# Changing a minibinder against an SMP-30/gluconolactonase/LRE family protein

A lone phenylalanine sits among valines, a proline and a leucine at a site otherwise rich in arginines. It belongs to the target, an SMP-30/gluconolactonase/LRE family protein from Alphaproteobacteria. All structures and binding effects described here were computed, and none was measured.

Target sequence, possibly a single domain: MDVEIVAEDLQFPEGPVVCEDGSVIVVELRRQQVTRIRKDGTKQVVARVEGAPNGLAVGPDGALYCCNNGGSVWVQRPGRPGFVPAGAPEDYRYGWIDRIDISTGKVERLYTDCDGIPLAGPNDIVFDASGGFWFTDNGKDLATHERHGGLFHASADGSSIKRVVHGLALNGVGLSPDGETVYAAETPRRLLMAFPASSKDIAADSDAAIPATIGHGIFCGRIVASFPNREMLDSLAIEADGIVAQGKVAEGSGIARIDPETGQSELVEFPDRLPTNIAFGGSDMRDAYVTLSATGRLAKVRWPAPGMRLPFGC

Starting 64-residue binder: GLKELVELRERYENLSDEPSMEELFVLDEVPDEDGTEEEKEEYKKILEKQIKMKEERLRRRGRR

Structure prediction before any mutation:
Amino acid sequence: MDVEIVAEDLQFPEGPVVCEDGSVIVVELRRQQVTRIRKDGTKQVVARVEGAPNGLAVGPDGALYCCNNGGSVWVQRPGRPGFVPAGAPEDYRYGWIDRIDISTGKVERLYTDCDGIPLAGPNDIVFDASGGFWFTDNGKDLATHERHGGLFHASADGSSIKRVVHGLALNGVGLSPDGETVYAAETPRRLLMAFPASSKDIAADSDAAIPATIGHGIFCGRIVASFPNREMLDSLAIEADGIVAQGKVAEGSGIARIDPETGQSELVEFPDRLPTNIAFGGSDMRDAYVTLSATGRLAKVRWPAPGMRLPFGC
Amino acid sequence: GLKELVELRERYENLSDEPSMEELFVLDEVPDEDGTEEEKEEYKKILEKQIKMKEERLRRRGRR
């Protein structure tokens, strides 16, 4: 594949959203902003946020919904260009979900807790056809303890949030084309997992809602694929036929195209060890935009299959 | 030198099979022969700090 670099000088880009006019909106975690990249490569600041913006999606009201992990300490990699996150800042309190008006740049913290329990480190986000959204929480490593993550479902208007899965450190999230399966990447064990979307309909205060953690031999989802060594799973997007386009970072880096029925995958390589996220666009949905987070770039490639159209766009 | 960094990296990897993303982002790729001595020394310091933290966590679990 021919990889085209369409933007540079981004400070740890993530959360690409492809707009109908051909522009791409990303977050820059280290710059603490949402940035539009126009077709000609010029940049526009859409909004500035506190903390560290991460996963990004368009909601039914046309606004951006942004996972915010509450902040990071940044270090330059020894002997390599680029800054990477290296733990929680001293002033970390919690993570949150931002709602952002694209035209004005106005930012609202839509959710900061679920049932009085503060969010830890919201990571990735996807809307369903009903106008609600799924988001993942990767947890947060603190000096003395870890805050646990999970899988959540929430309404776009800020009125309802549910914890669907507790205790997993989750990264990428996406929906199957029929909307019945939620895919999420689990960080410590390098797992792509699948959960029934109907899991959001279980009462949040019941013992049946989230009974299990992987570390205790109880499992509340299906393992779709696993990866060896330090082949870590970041964010993901879904192709129109249900293939999971999974960012794989560090060892064996690239976008892994995973067949969720067999767990088999093929790797598409990129010139960055942290190809963290992917989004699809273009009139035929075959333009793939990949965030090259370590080197601060946005890549574009022609994809071998069309991406799934998301329910809401810009 | 470089041999020492590779050996330390192997010790780090043998201490845990459940790493965090941020832990790995900092330590991704051992500096090679083209790296400066300052870069290699900084990587070594980060790696030694992580090894000590993981060893202490294992000792605490072993007391339970």
């Amino acid at each position: 594949m021919d990889v085209e670099i369409v933007a540079e000088d981004l400070q740890f880009p993530e959360g690409p959203v492809v707009c109908e006019d051909g522009s791409v909106i990303v977050v820059e975690l280290r710059r603490q902003q949402v940035t539009r990249i126009r077709k000609d490569g010029t940049k526009q600041v859409v909004a500035r946020v506190e903390g560290a913006p991460n996963g990004l999606a368009v909601g039914p009201d046309g606004a951006l919904y942004c996972c915010n992990n509450g902040g990071s300490v940044w270090v330059q990699r020894p002997g390599r260009p680029g800054f990477v996150p290296a733990g929680a800042p001293e002033d970390y309190r919690y993570g949150w979900i931002d709602r952002i008006d694209i035209s004005t740049g106005k930012v609202e913290r839509l959710y900061t807790d679920c049932d009085g329990i503060p969010l830890a480190g919201p990571n990735d986000i996807v809307f369903d056809a009903s106008g609600g959204f799924w988001f993942t929480d990767n947890g947060k490593d603190l000096a003395t303890h870890e805050r646990h993550g999970g899988l959540f479902h929430a309404s776009a208007d800020g009125s309802s949030i549910k914890r669907v899965v507790h205790g997993l450190a989750l990264n990428g999230v996406g929906l199957s084309p029929d909307g019945e399966t939620v895919y999420a990447a689990e960080t410590p064990r390098r797992l792509l997992m699948a959960f029934p979307a109907s899991s959001k309909d279980i009462a949040a205060d019941s013992d049946a809602a989230i009974p299990a953690t992987i570390g205790h031999g109880i499992f509340c989802g299906r393992i779709v694929a696993s990866f060896p060594n330090r082949e870590m799973l970041d964010s993901l997007a879904i192709e129109a036929d249900g293939i999971v386009a999974q960012g794989k970072v560090a060892e064996g880096s690239g976008i892994a195209r995973i067949d969720p029925e067999t767990g088999q995958s093929e790797l598409v390589e990129f010139p960055d060890r942290l190809p963290t996220n992917i989004a699809f666009g273009g009139s035929d949905m075959r333009d793939a935009y990949v965030t090259l987070s370590a080197t601060g770039r946005l890549a574009k490639v022609r994809w071998p299959a069309p991406g799934m159209r998301l329910p809401f766009g810009c | 030198g470089l041999k020492e960094l590779v050996e330390l990296r192997e010790r780090y990897e043998n201490l845990s099979d459940e790493p965090s993303m941020e832990e790995l982002f900092v330590l991704d790729e051992v500096p090679d022969e083209d790296g400066t001595e300052e870069e290699k020394e900084e990587y070594k310091k980060i790696l030694e700090k992580q090894i000590k933290m993981k060893e202490e966590r294992l000792r605490r679990r072993g007391r339970r």

Each step changed the baseline, meaning the best design so far, and was compared with it. Target residues are identified as such, and all others belong to the binder.

## Step 1: V to P at position 30, D to S at position 32

In the loop after the second helix, V30 grazed target R80, while D32 had no steady contact. The variant was superior by the score and became the baseline.

The backbone of P30 hydrogen-bonded to target R80, as did that of E29, although E29 lost its salt bridges. S32 brushed the same arginine. Proline restricts a backbone and may have held the loop ready for these bonds, but its effect was not separated from the serine's.

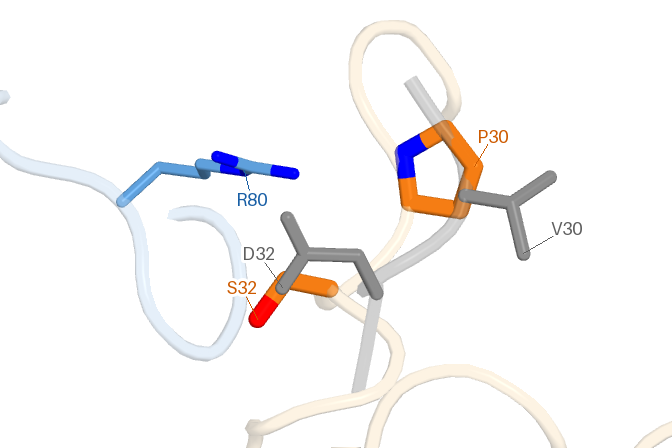
V to P at position 30 and D to S at position 32 near target R80, with old side chains gray, new ones orange and target residues blue. Each close-up shows one of several predicted models, with close polar atoms joined by dashes; the text goes by what most predictions agree on, which may be fewer bonds.

## Step 2: E to Q at position 22, E to M at position 42

E22, in the second helix, lay against target P85 and G87 and hydrogen-bonded to the G87 backbone. E42, in the third, rested on target P78. Computed binding went down, and the baseline stayed.

Q22 now reached target K140 and D141, while M42 remained on P78. The binder shifted, pulling L24 off target R230 and M232, and F25 off target F12. That lost packing may explain the decline.

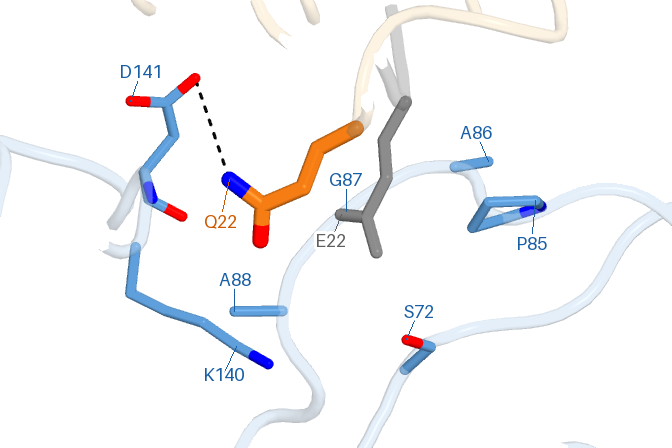
E to Q at position 22, with target P85, G87, K140 and D141.

## Step 3: S to T at position 16, E to K at position 22, E to R at position 29

The S16 backbone hydrogen-bonded to target R230, and E22 met target P85 and G87. E29 formed a salt bridge with target R77 and touched target R80 and R273. By the model, the variant was far less likely to bind, and it was dropped.

It could not be placed reliably on the target. Two charge reversals at an arginine-rich site could have been unfavorable, but no contacts were available to test that idea.

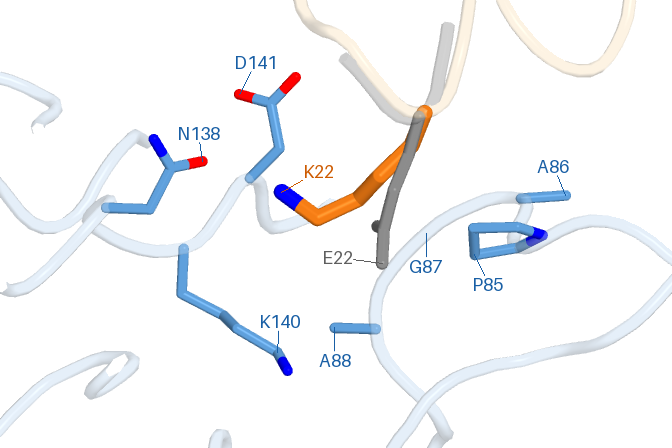
E to K at position 22, with target P85, G87, K140 and D141.

## Step 4: P to W at position 31, R to Y at position 57

P31 skimmed target P78 and R80. R57, in the third helix, formed salt bridges with target D141 and E146. The predicted effect was neutral, so the baseline stood.

W31 lay on target P78 and bonded to R80 through its backbone. Y57 touched target E146 without pairing charges. Gains and losses may have cancelled.

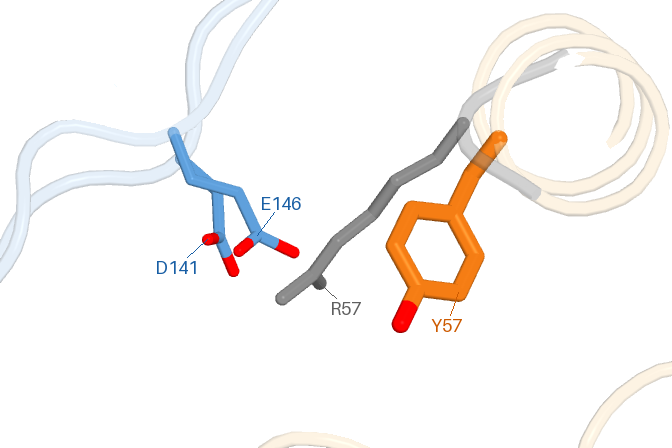
R to Y at position 57, with target D141 and E146.

## Step 5: P to Y at position 19, S to T at position 20

Just before the second helix, P19 rested on target M232, and S20 lightly touched target D141 and T187. Computed binding rose sharply, and both changes were carried forward.

Y19 lay against target R230 and M232, hydrogen-bonded to R230 and made a backbone-to-backbone bond with target P188. Unlike proline, tyrosine has a backbone NH to donate, and its ring suits both arginine and methionine as neighbors. T20 made only glancing contacts, so tyrosine was the likelier contributor, though it was not tested alone.

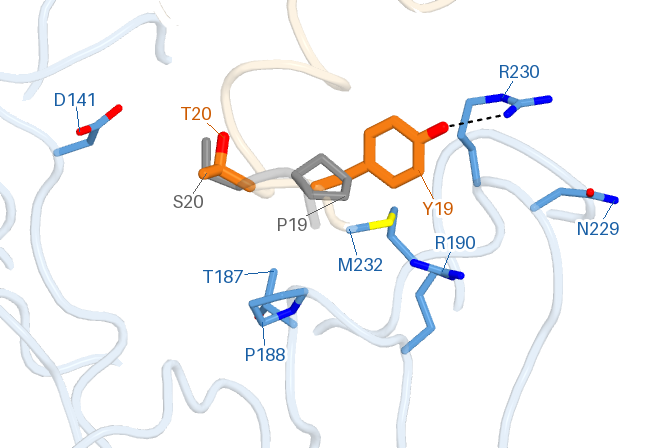
P to Y at position 19 and S to T at position 20, with target P188, R230 and M232.

## Step 6: Y to L at position 12, E to L at position 13, L to A at position 24

In the first helix, Y12 had no lasting contact, and E13 formed a salt bridge with target R230. L24 lay on target R230 and M232. The predicted effect was positive, and this variant became the baseline.

L12 stayed clear of the target, L13 touched R230 without a salt bridge, and A24 kept only M232. A smaller residue at position 24 may have eased crowding around the target residues shared with Y19, but the contacts did not clearly explain the gain.

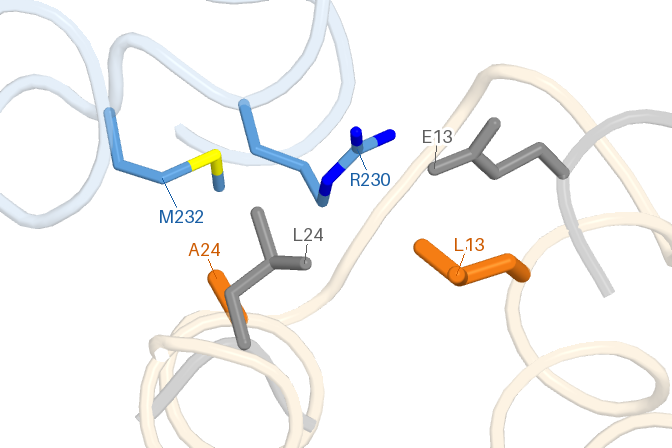
L to A at position 24 and E to L at position 13, with target R230 and M232.

## Step 7: F to Y at position 25, G to L at position 35

F25, in the second helix, nestled among target F12, V84, P85, V249 and L274. G35, in a loop, brushed target P78 and G79. This pair was inferior by the score and was discarded.

Y25 lost target V249, L35 added no contact, and P30 lost its bond to target R80. A hydroxyl may fit poorly in so nonpolar a pocket, though replacing a flexible glycine could also have strained the loop.

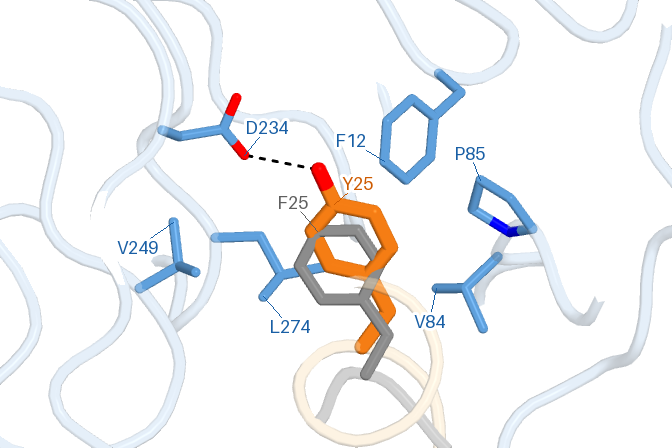
F to Y at position 25, with target F12, V84, P85, V249 and L274.

## Step 8: L to D at position 5, R to Y at position 57

L5, in the first helix, grazed target P78. R57 touched target E146 and formed a salt bridge with D141. The predicted effect was strongly negative, and neither change was kept.

The model found no dependable binding arrangement. Y57 had been tolerated in step 4, on an earlier baseline, which cast suspicion on D5. Aspartate favors helices much less than leucine and may have unsettled the fold.

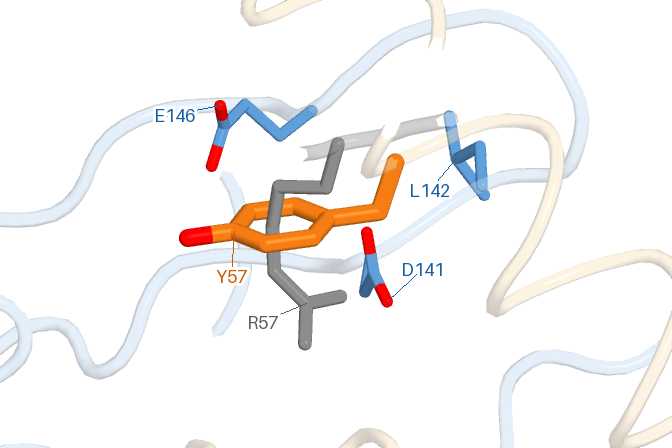
R to Y at position 57, laid onto the earlier design's pose, with target D141, L142 and E146.

## Step 9: E to K at position 29, M to F at position 53

E29 lay along target R80 and R273, and M53, in the third helix, touched target D141 and L142. Computed binding hardly moved, leaving the baseline in place.

K29 kept both contacts despite the like charge of target R80, and F53 added target A143. Position 29 apparently did not need to be acidic, unless the phenylalanine masked a cost.

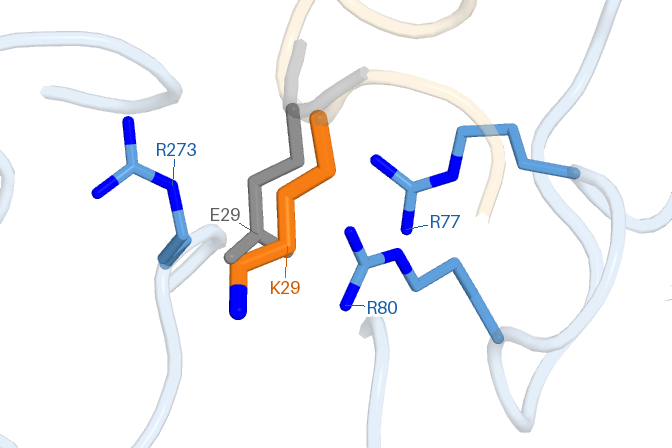
E to K at position 29, with target R77, R80 and R273.

## Step 10: Y to F at position 43, R to K at position 57

Y43, in the third helix, rested on target R77 and P78, while R57 met target D141 and E146. The variant was level with the baseline by the score and was not adopted.

F43 kept the same partners, and K57 formed salt bridges with both acids. Preserving a ring and a positive charge seemed to suffice.

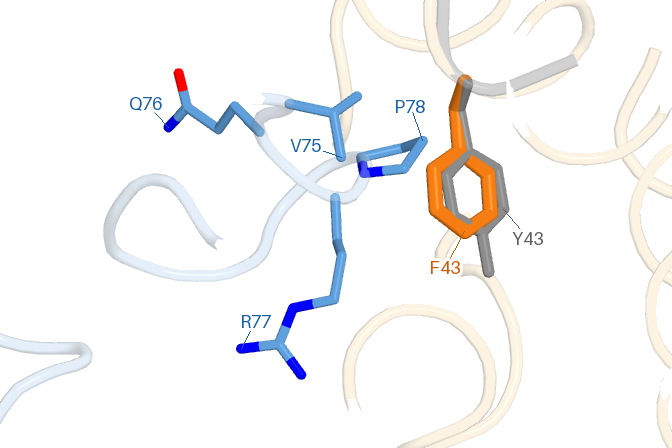
Y to F at position 43, with target R77 and P78.

## Step 11: T to I at position 20, F to Y at position 25

T20 brushed target T187 and M232, and F25 occupied the pocket at target F12. Computed binding fell steeply, so the baseline remained.

I20 made only light contacts, including one with target D141. Y25 hydrogen-bonded to target D234 but again lost V249. The new bond may not have repaid burying a hydroxyl, and isoleucine near an acid may have deepened the loss.

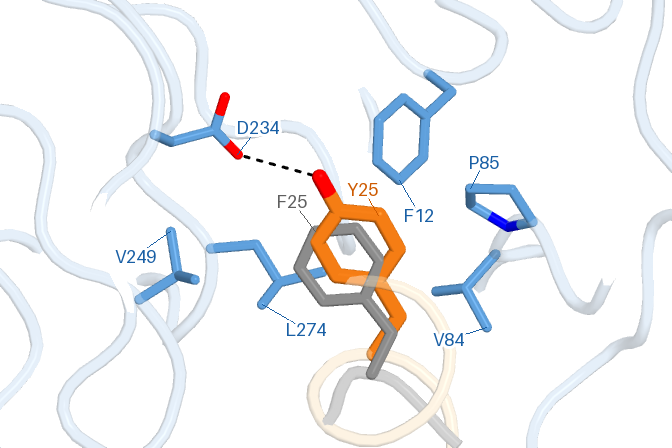
F to Y at position 25, with target F12, D234, V249 and L274.

## Step 12: E to D at position 18, V to K at position 26, P to I at position 31

E18, in a loop, touched target P188 and formed a salt bridge with R189. V26 rested on target A86, and P31 on target P78. The model rated this variant less likely to bind, and it was set aside.

The shorter D18 no longer reached target R189, and I31 left P78. K26 gained a hydrogen bond to the target P85 backbone, but F25 lost target V249. Reduced packing was a plausible cause, with no single change clearly responsible.

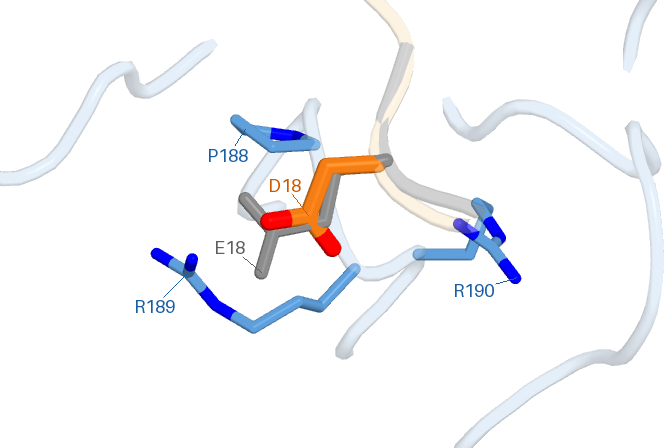
E to D at position 18, with target P188, R189 and R190.

## Step 13: E to A at position 22, E to D at position 42, R to K at position 64

E22 touched target P85 and A86, E42 skimmed target V75, and the terminal R64 had no steady partner. Predicted binding was essentially unchanged, and the baseline was retained.

A22 still met target A86, while D42 and K64 made no lasting contact. The glutamate at position 22 thus appeared dispensable.

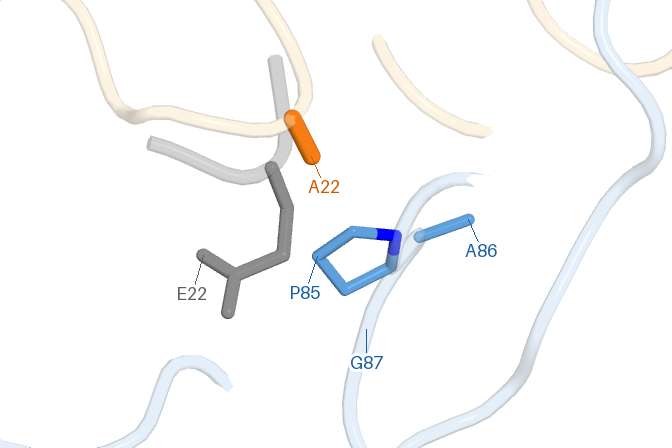
E to A at position 22, with target P85, A86 and G87.

## Step 14: L to M at position 5, F to D at position 25

L5 lightly touched target P78, and F25 sat in its nonpolar pocket. The result was inferior by the score and went no further.

M5 had no steady contact. D25 formed salt bridges with target R80 and R273 but kept only V84 among the pocket residues. Exposed charge pairs probably could not replace a buried ring.

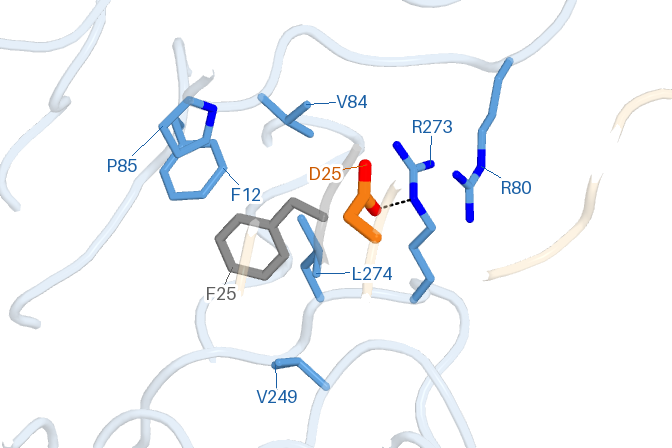
F to D at position 25, with target F12, R80, V84 and R273.

## Step 15: A to L at position 24, G to L at position 35

A24 lay on target M232, and G35 grazed target P78 and G79. The predicted effect was negative, so both changes were dropped.

L24 left target M232 and brushed V249, which F25 lost, while Y19 lost its hydrogen bond to target R230. L35 settled on target P78. Crowding at position 24 would agree with step 6, but L35 was also present in the decline of step 7.

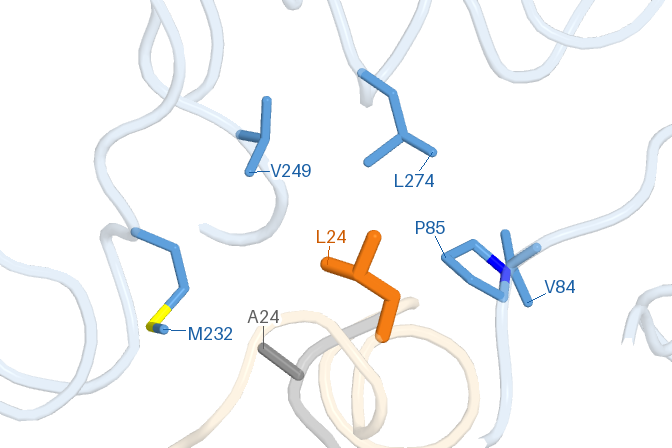
A to L at position 24, with target M232, V249 and L274.

## Step 16: E to L at position 18, Y to L at position 43

E18 touched target P188 and paired with R189, and Y43 lay on target R77 and P78. By the model, binding was about as likely as before, and the baseline stood.

L18 touched both target P188 and R189 without a salt bridge, and L43 kept P78. Alongside step 12, this suggested that reach mattered more than charge at position 18.

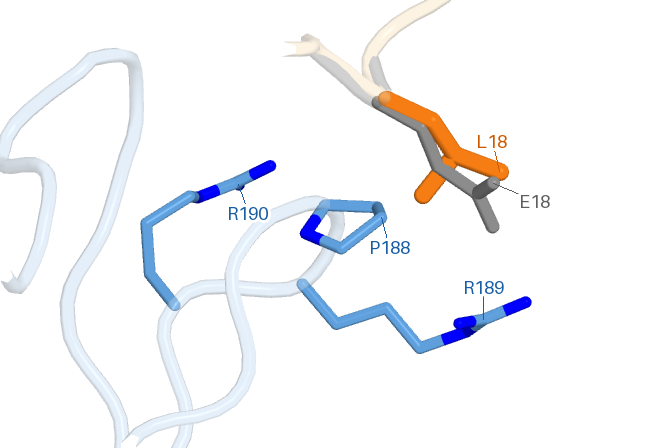
E to L at position 18, with target P188, R189 and R190.

## Step 17: M to R at position 21, E to R at position 22

M21, in the second helix, fitted against target T187, M232 and D234, while E22 touched target P85 and A86. The variant was far inferior by the score and was not kept.

R21 retained only target T187. R22 formed a salt bridge with target D141, while R57 lost its packing there and Y19 its hydrogen bond to target R230. Bulky, charged side chains probably disrupted a close fit.

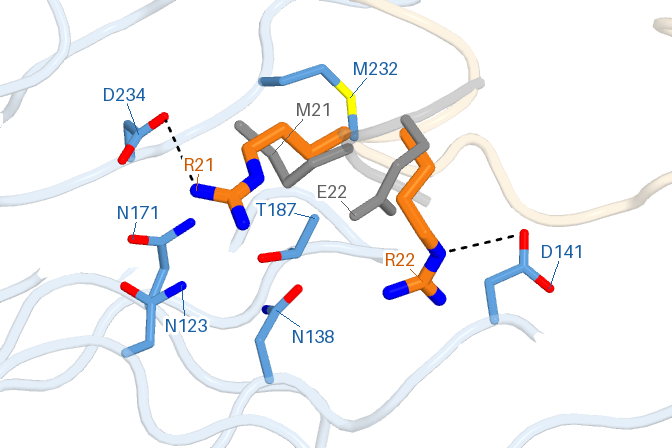
M to R at position 21 and E to R at position 22, with target D141, T187, M232 and D234.

## The best design and what the target wants

The best design came from step 6 and combined the changes of steps 1, 5 and 6. By the model, it was far more likely to bind than the starting design, with a confidently predicted interface.

Final sequence: GLKELVELRERLLNLSDEYTMEEAFVLDEPPSEDGTEEEKEEYKKILEKQIKMKEERLRRRGRR

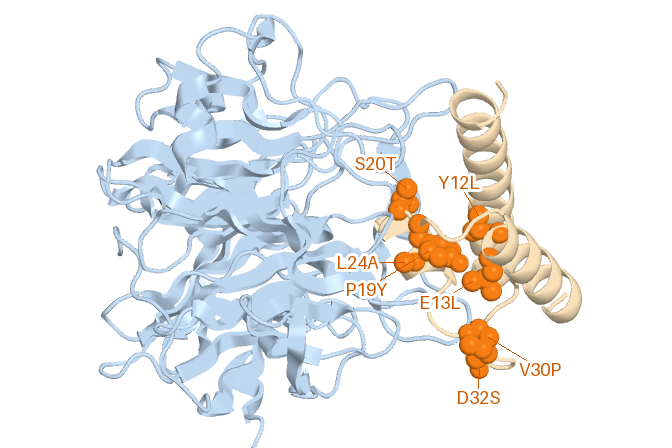
The whole final complex, with the target pale blue, the binder pale orange and side chains that differ from the start as orange spheres.

Because changes came in groups, preferences at single positions are inferences. The predictions favor a compact core: phenylalanine at position 25 in the target F12 pocket, with tyrosine at 19, methionine at 21 and alanine at 24 around target M232. Beside it, they favor a loop with proline at 30 and serine at 32, offering backbone hydrogen bonds to the target's R77 to R80 stretch.

The edges appeared more forgiving. Position 18 accepted glutamate or leucine, 29 either charge, and 43 an aromatic residue or leucine. Arginine or lysine at 57 suited target D141 and E146.

The predictions argue against tyrosine or aspartate at 25, positive charges at 21 and 22, aspartate at 5 and leucine at 35. Above all, they favor preserving close nonpolar packing over trading it for an extra salt bridge or hydrogen bond.